Target, a Death-on-curing family protein from Rhizobium: MSKDPRWVTAEQVIALNEVIVQSTGEKHFVRDEASLDGALNRPLSYYQYEGVSEVHFLAAYLILAIGKAHAFEQGNKRTAWAAGRLFIHNNGYFLEISEGSQSFVATMVEHLMIDENTVDVLIAWLGDHIHAA

Starting minibinder, 90 residues: MKRPLTEEQAVKVGKKIARYYGRRYGDKSEAARARAFNSLLNSLYMLFGGDVDVNDLRPVLDDDDDDDDDAIDAAIAKIARAMARKYFGN

Here is the predicted structure of the unmutated complex.
Amino acid sequence: MSKDPRWVTAEQVIALNEVIVQSTGEKHFVRDEASLDGALNRPLSYYQYEGVSEVHFLAAYLILAIGKAHAFEQGNKRTAWAAGRLFIHNNGYFLEISEGSQSFVATMVEHLMIDENTVDVLIAWLGDHIHAA
Amino acid sequence: MKRPLTEEQAVKVGKKIARYYGRRYGDKSEAARARAFNSLLNSLYMLFGGDVDVNDLRPVLDDDDDDDDDAIDAAIAKIARAMARKYFGN
Repeated sequence: MSKDPRWVTAEQVIALNEVIVQSTGEKHFVRDEASLDGALNRPLSYYQYEGVSEVHFLAAYLILAIGKAHAFEQGNKRTAWAAGRLFIHNNGYFLEISEGSQSFVATMVEHLMIDENTVDVLIAWLGDHIHAA
Repeated sequence: MKRPLTEEQAVKVGKKIARYYGRRYGDKSEAARARAFNSLLNSLYMLFGGDVDVNDLRPVLDDDDDDDDDAIDAAIAKIARAMARKYFGN
């Protein structure tokens, strides 16, 4: 029996950025909290109004939305990726990424910021790599 | 009984792990930094997901010293064991 998705909150995304920028010594700063709130509404709208219920679809839309929102001074792409993976984890899945796939994933997320049609490639890739717990 | 971390506790432990990986891999190849980042994220999902008993992380949580690599290594190992149990052992 499926329940409503366990959504990632703005507080969690902000917390992820705070931690992530520590590894590189970059600045944690929320430039635009409203833009982040708007981004988080995108996958929710797909779920509520478009009937999109698959975790890997919603995660991909979340990654796209957060990355495009540019809510943080630094670490936006990494935070977007992390938020999408947290969403997958919170919903009972894990994403296994082999050592050989890591640069492909980074390139895919970068390209997603340039061309939103890349989201379809990300959806397909996530669908092939998530596993139910 | 498992008692999950609060968000504040998850951030505190997460920052220590993030700084640890930054110290060890920050001046390494892009491939090595990407591997370290993925390892960091695996820890964060367990911490924020409520999948780690807060009592397993007391040495890191109760210690204000950011540079105790042995304690941080022990915490990473405990998180990895919890992850293995969640996805592969049960």

The site was a largely helical face of the target. The binder's first helix lay along target residues E11 to S23. Its second helix covered target L16, I20, A82 and L86 and reached R78, R85 and H89, while its fourth met the strand carrying target Y93 and F94. All structures and binding outcomes here are computer predictions, not measurements. Each trial edited the binder and was compared with the reference, the best design up to that point.

## Trial 1

Carrying K15->M/L44->V/Y45->W, the binder was predicted to bind far worse than the reference, the starting design. M15 kept the lysine's packing but lost its salt bridge to target E18, and the shorter V44 only grazed target L16 and V19. W45 rested on target H89 and F94, giving up the tyrosine's hydrogen bonds and its packing on R85 and L86. The loss could not be assigned to any one edit.

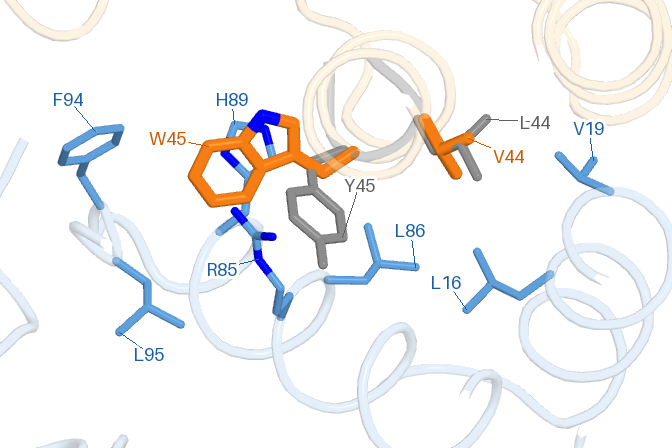
Y45->W and L44->V near target V19, R85, L86 and H89, with old side chains gray, new ones orange and target residues blue. In every panel, a dashed line is a polar contact in that particular model; the text goes by what most predictions agree on, which may be fewer bonds.

## Trial 2

F37->I amounted to a probable large impairment. The phenylalanine had packed against target I20 and R78, whereas isoleucine found no lasting contact, and binder L41 also came off target A82. Hydrophobicity alone was evidently insufficient: the ring's reach and flat face probably mattered.

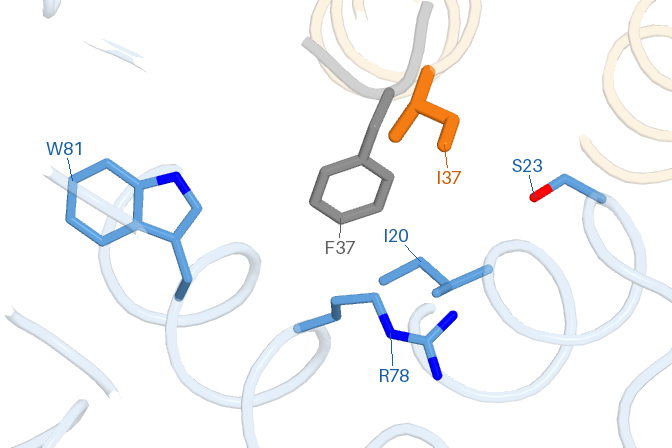
F37->I beside target I20, S23, R78 and W81.

## Trial 3

For K15->R/F37->N/N38->S, predicted affinity fell far below the reference. The binder could not be placed reliably, so there were no new contacts to read. Losing the ring at position 37 was a plausible cause, given trial 2, but the other edits could have contributed.

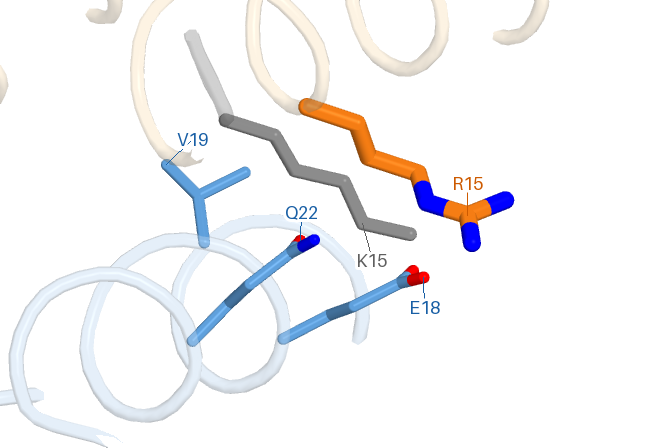
K15->R with target E18, V19 and Q22.

## Trial 4

The predicted effect of R19->Y on binding was a large reduction. The arginine had hydrogen-bonded to target Q22, and the variant had no dependable pose. A rigid ring may be a poor substitute for a long, flexible donor here, though one hydrogen bond hardly explains so large a loss.

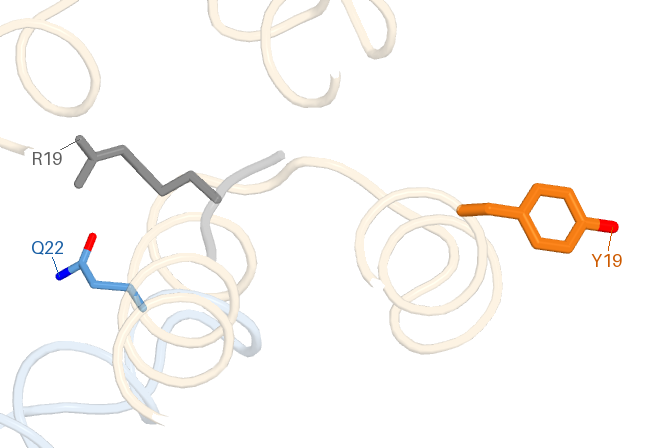
R19->Y near target Q22, with the variant laid onto the earlier design's pose.

## Trial 5

When A18->S/F37->V/Y87->F was introduced, modelled binding declined sharply. S18 gained a hydrogen bond to target Q22, while binder R19 lost its own. V37 merely brushed target S23, leaving I20 and R78. Without the hydroxyl, F87 stayed on target F94 and A133 but lost the hydrogen bonds to H89 and the Y93 backbone. No edit was isolated, though once more a design lacking F37 fared badly.

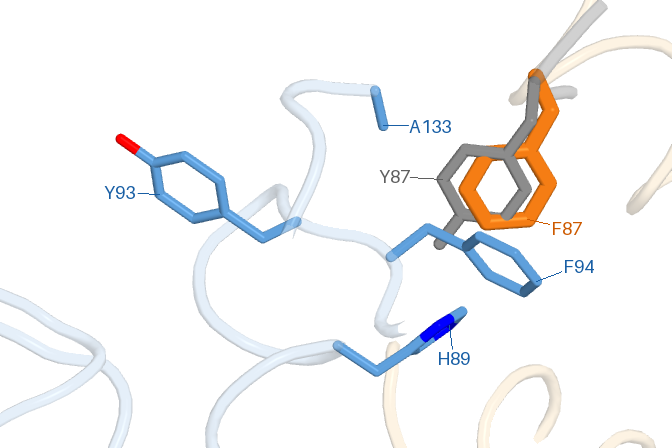
Y87->F beside target H89, Y93, F94 and A133.

## Trial 6

With N38->D in the sequence, expected affinity was higher. The asparagine's hydrogen bond to target R85 became a salt bridge, and binder A34 settled against target Q102. Aspartate is nearly the same shape as asparagine, so it probably added charge attraction without disturbing the fit. This design became the reference.

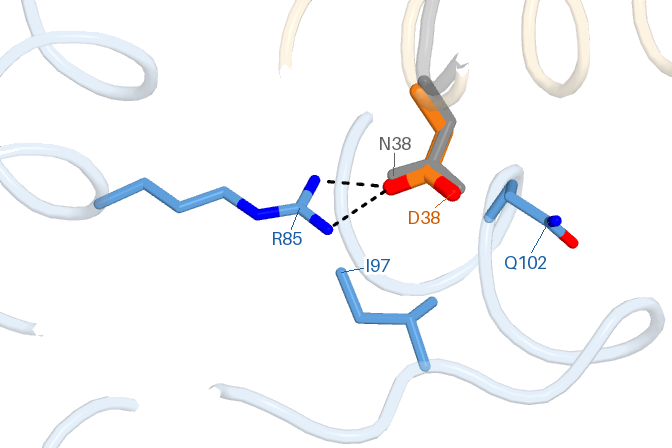
N38->D with target R85, I97 and Q102.

## Trial 7

Carrying E7->L/K15->E/D66->E, the binder was improved in predicted binding. Where the glutamate had packed only on target E11 in the reference, L7 covered both E11 and A15. E15 kept its packing on target E18, V19 and Q22, but traded a salt bridge for a like charge near E18. Position 66, in a loop, stayed clear of the target. Removing an acid from beside target E11 and adding nonpolar contact seemed the likeliest benefit, though this was not isolated. All three edits were carried forward.

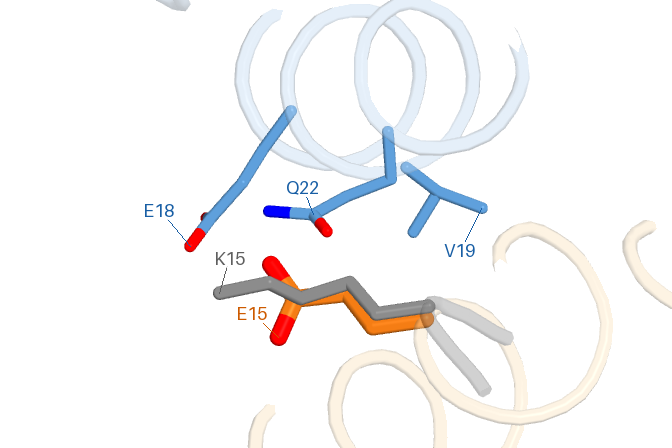
K15->E beside target E18, V19 and Q22.

## Trial 8

Y87->M was probably a wash for predicted binding. Methionine retained the packing on target F94 but lost the contacts with H89 and A133, including the hydrogen bond to H89. Those interactions therefore looked dispensable in this background. The reference kept its tyrosine.

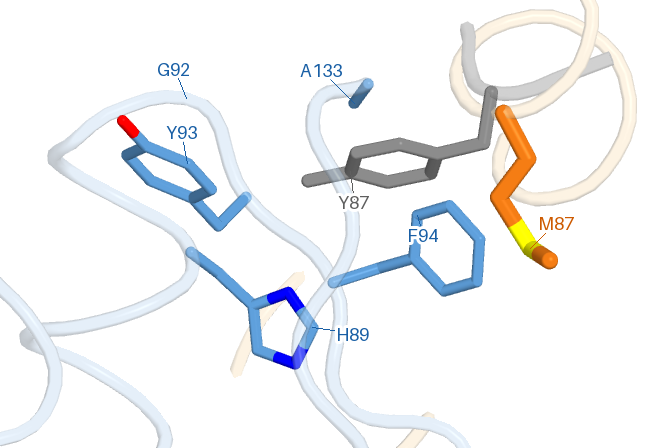
Y87->M near target H89, Y93, F94 and A133.

## Trial 9

For L7->N, computed affinity showed a steep decline from the reference. The shorter, polar asparagine held neither target E11 nor A15, and binder L40 lost its contact with target V19. The leucine's packing apparently helped secure this end of the first helix.

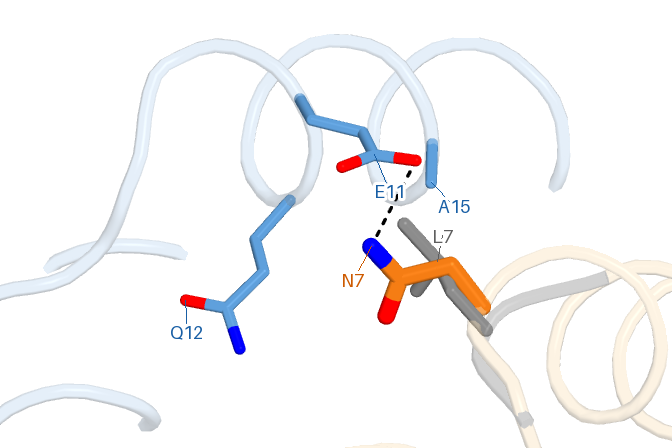
L7->N with target E11, Q12 and A15.

## Trial 10

The effect of L7->R on modelled binding was a large reduction. Arginine might have paired with target E11, but it made no persistent contact at all. A new hydrogen bond from binder Y45 to the target A82 backbone did not compensate. Close packing at position 7 seemed to matter more than a complementary charge.

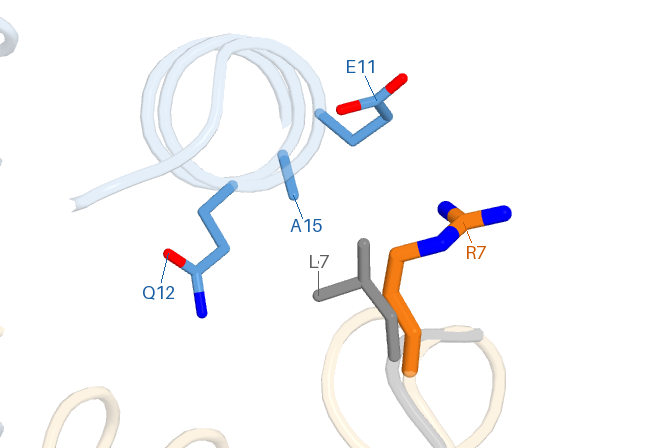
L7->R with target E11, Q12 and A15.

## Trial 11

When F88->M was introduced, predicted binding held steady. Although F88 had touched target F94 in the starting design, it had no stable contact in this reference, and neither did methionine. That suggested a tolerant edge position. The edit was not kept.

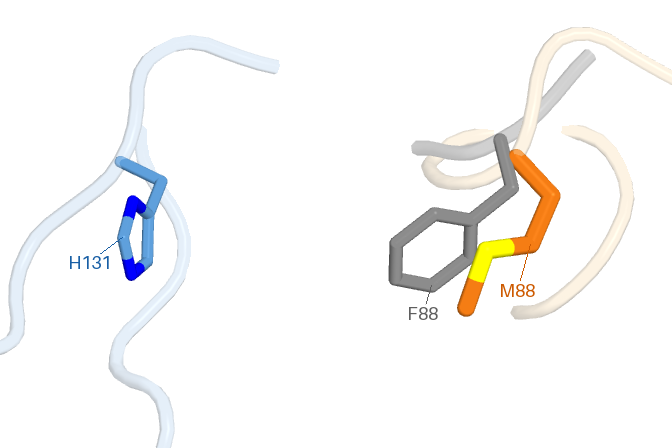
F88->M near target H131.

## Trial 12

With A34->G in place, expected affinity was essentially unchanged. Removing the methyl group reduced the packing on target Q102 to a glancing touch, while binder Y45 gained a hydrogen bond to the target A82 backbone. The Q102 contact was probably minor, and alanine stayed.

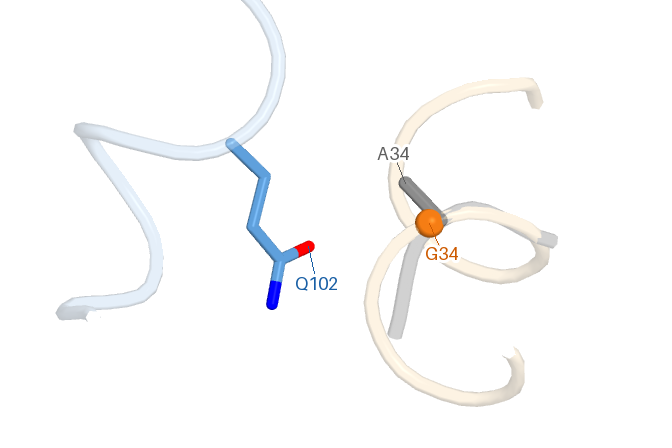
A34->G beside target Q102.

## Trial 13

Carrying F88->Y, the binder was about level with the reference in predicted binding. The tyrosine just reached target F94 and E96, where phenylalanine had made no firm contact, but formed no hydrogen bond. Position 88 again looked peripheral, and the reference stood.

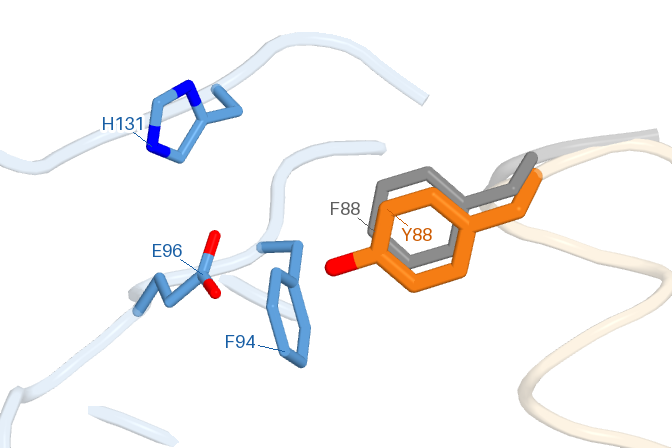
F88->Y near target F94, E96 and H131.

## Trial 14

K86->R was another probable wash. The lysine had only skimmed target H89 and A133, whereas arginine hydrogen-bonded to the H89 backbone. A bond at the rim competes with water and may bring little net gain. Binder L40 and M83 also lost their contacts with target V19 and F94, respectively. The edit was left behind.

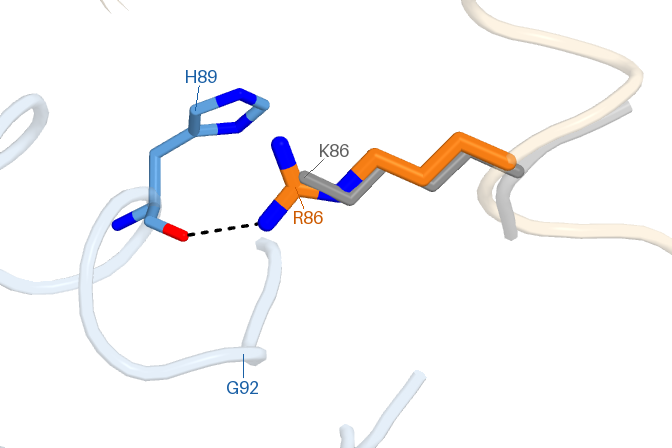
K86->R beside target H89 and G92.

## Trial 15

For Y45->L, predicted affinity improved over the reference. By this stage the tyrosine packed only on target L86 and H89. Leucine kept both contacts, added packing on R85 and allowed a backbone hydrogen bond to H89, while binder K86 also came to rest on that histidine. A smaller aliphatic side chain probably let the second helix seat more snugly. This became the new reference.

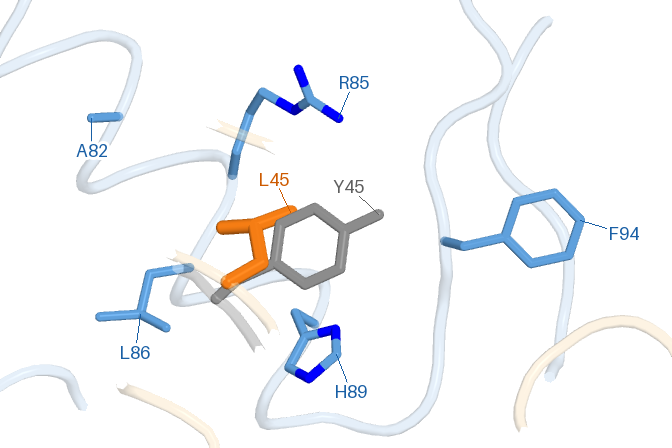
Y45->L among target A82, R85, L86, H89 and F94.

## Trial 16

The predicted effect of E15->K on binding was neutral. Restoring lysine recovered the salt bridge to target E18, with the same packing on E18, V19 and Q22, while binder R19 went from hydrogen-bonding Q22 to packing on it. Charge at position 15 seemed to matter little, which fit the idea that L7 drove the gain in trial 7. E15 remained.

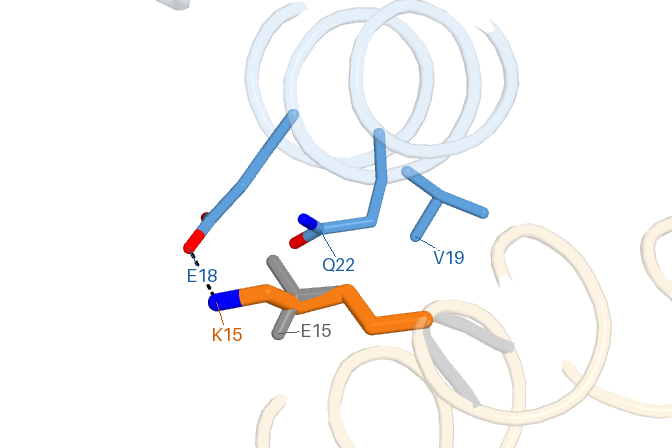
E15->K beside target E18, V19 and Q22.

## Trial 17

When L45->V was introduced, computed binding held steady. Valine preserved the packing on target R85, L86 and H89 and the backbone hydrogen bond, and binder L41 gained contact with R85. Either compact aliphatic residue apparently suited this spot, and leucine was retained.

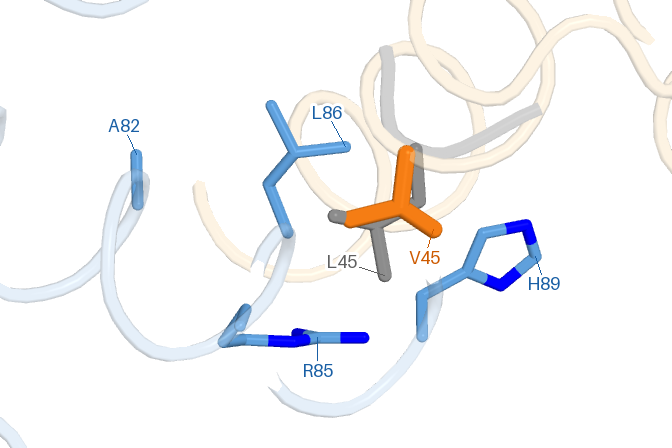
L45->V among target A82, R85, L86 and H89.

## Trial 18

With R35->Y in the sequence, expected affinity stayed about the same. The arginine's initial salt bridge to target E99 had already faded to a faint contact, and tyrosine only grazed target Q102. With little apparently lost or gained, the reference was unchanged.

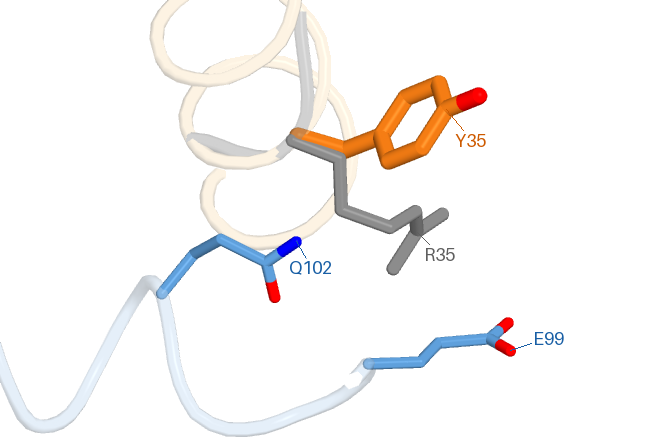
R35->Y near target E99 and Q102.

## The final design

The best design was the one from trial 15, carrying E7->L/K15->E/N38->D/Y45->L/D66->E. It was predicted to bind far better than the start, with a confidently modelled interface.

Final sequence: MKRPLTLEQAVKVGEKIARYYGRRYGDKSEAARARAFDSLLNSLLMLFGGDVDVNDLRPVLDDDDEDDDDAIDAAIAKIARAMARKYFGN

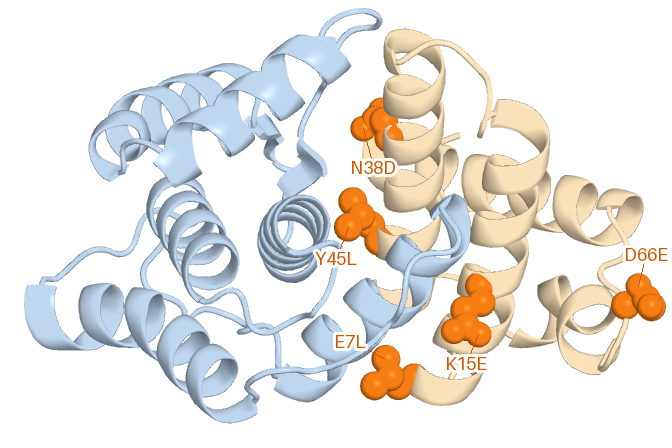
The whole final complex, with the target pale blue, the binder pale orange and side chains that differ from the start as orange spheres.

## What this target wants

The predictions favor a well-packed interface carried by the binder's first two helices. On the first, they favor leucine at position 7 against target E11 and A15, and arginine at 19 facing target Q22. On the second, they favor phenylalanine at 37 against target I20 and R78, aspartate at 38 to pair with target R85, and leucine or valine at 45 against target R85, L86 and H89. Binder L41, L44 and F48 completed the nonpolar face in the model, though none was tested alone.

Binder positions 34, 35, 86, 87 and 88 tolerated the single substitutions tried, and position 15 accepted either charge. The predictions argue against asparagine or arginine at 7, tyrosine at 19, and replacing the ring at 37 with a smaller side chain. They also suggest that an extra hydrogen bond or salt bridge at the rim is no guarantee of higher predicted affinity.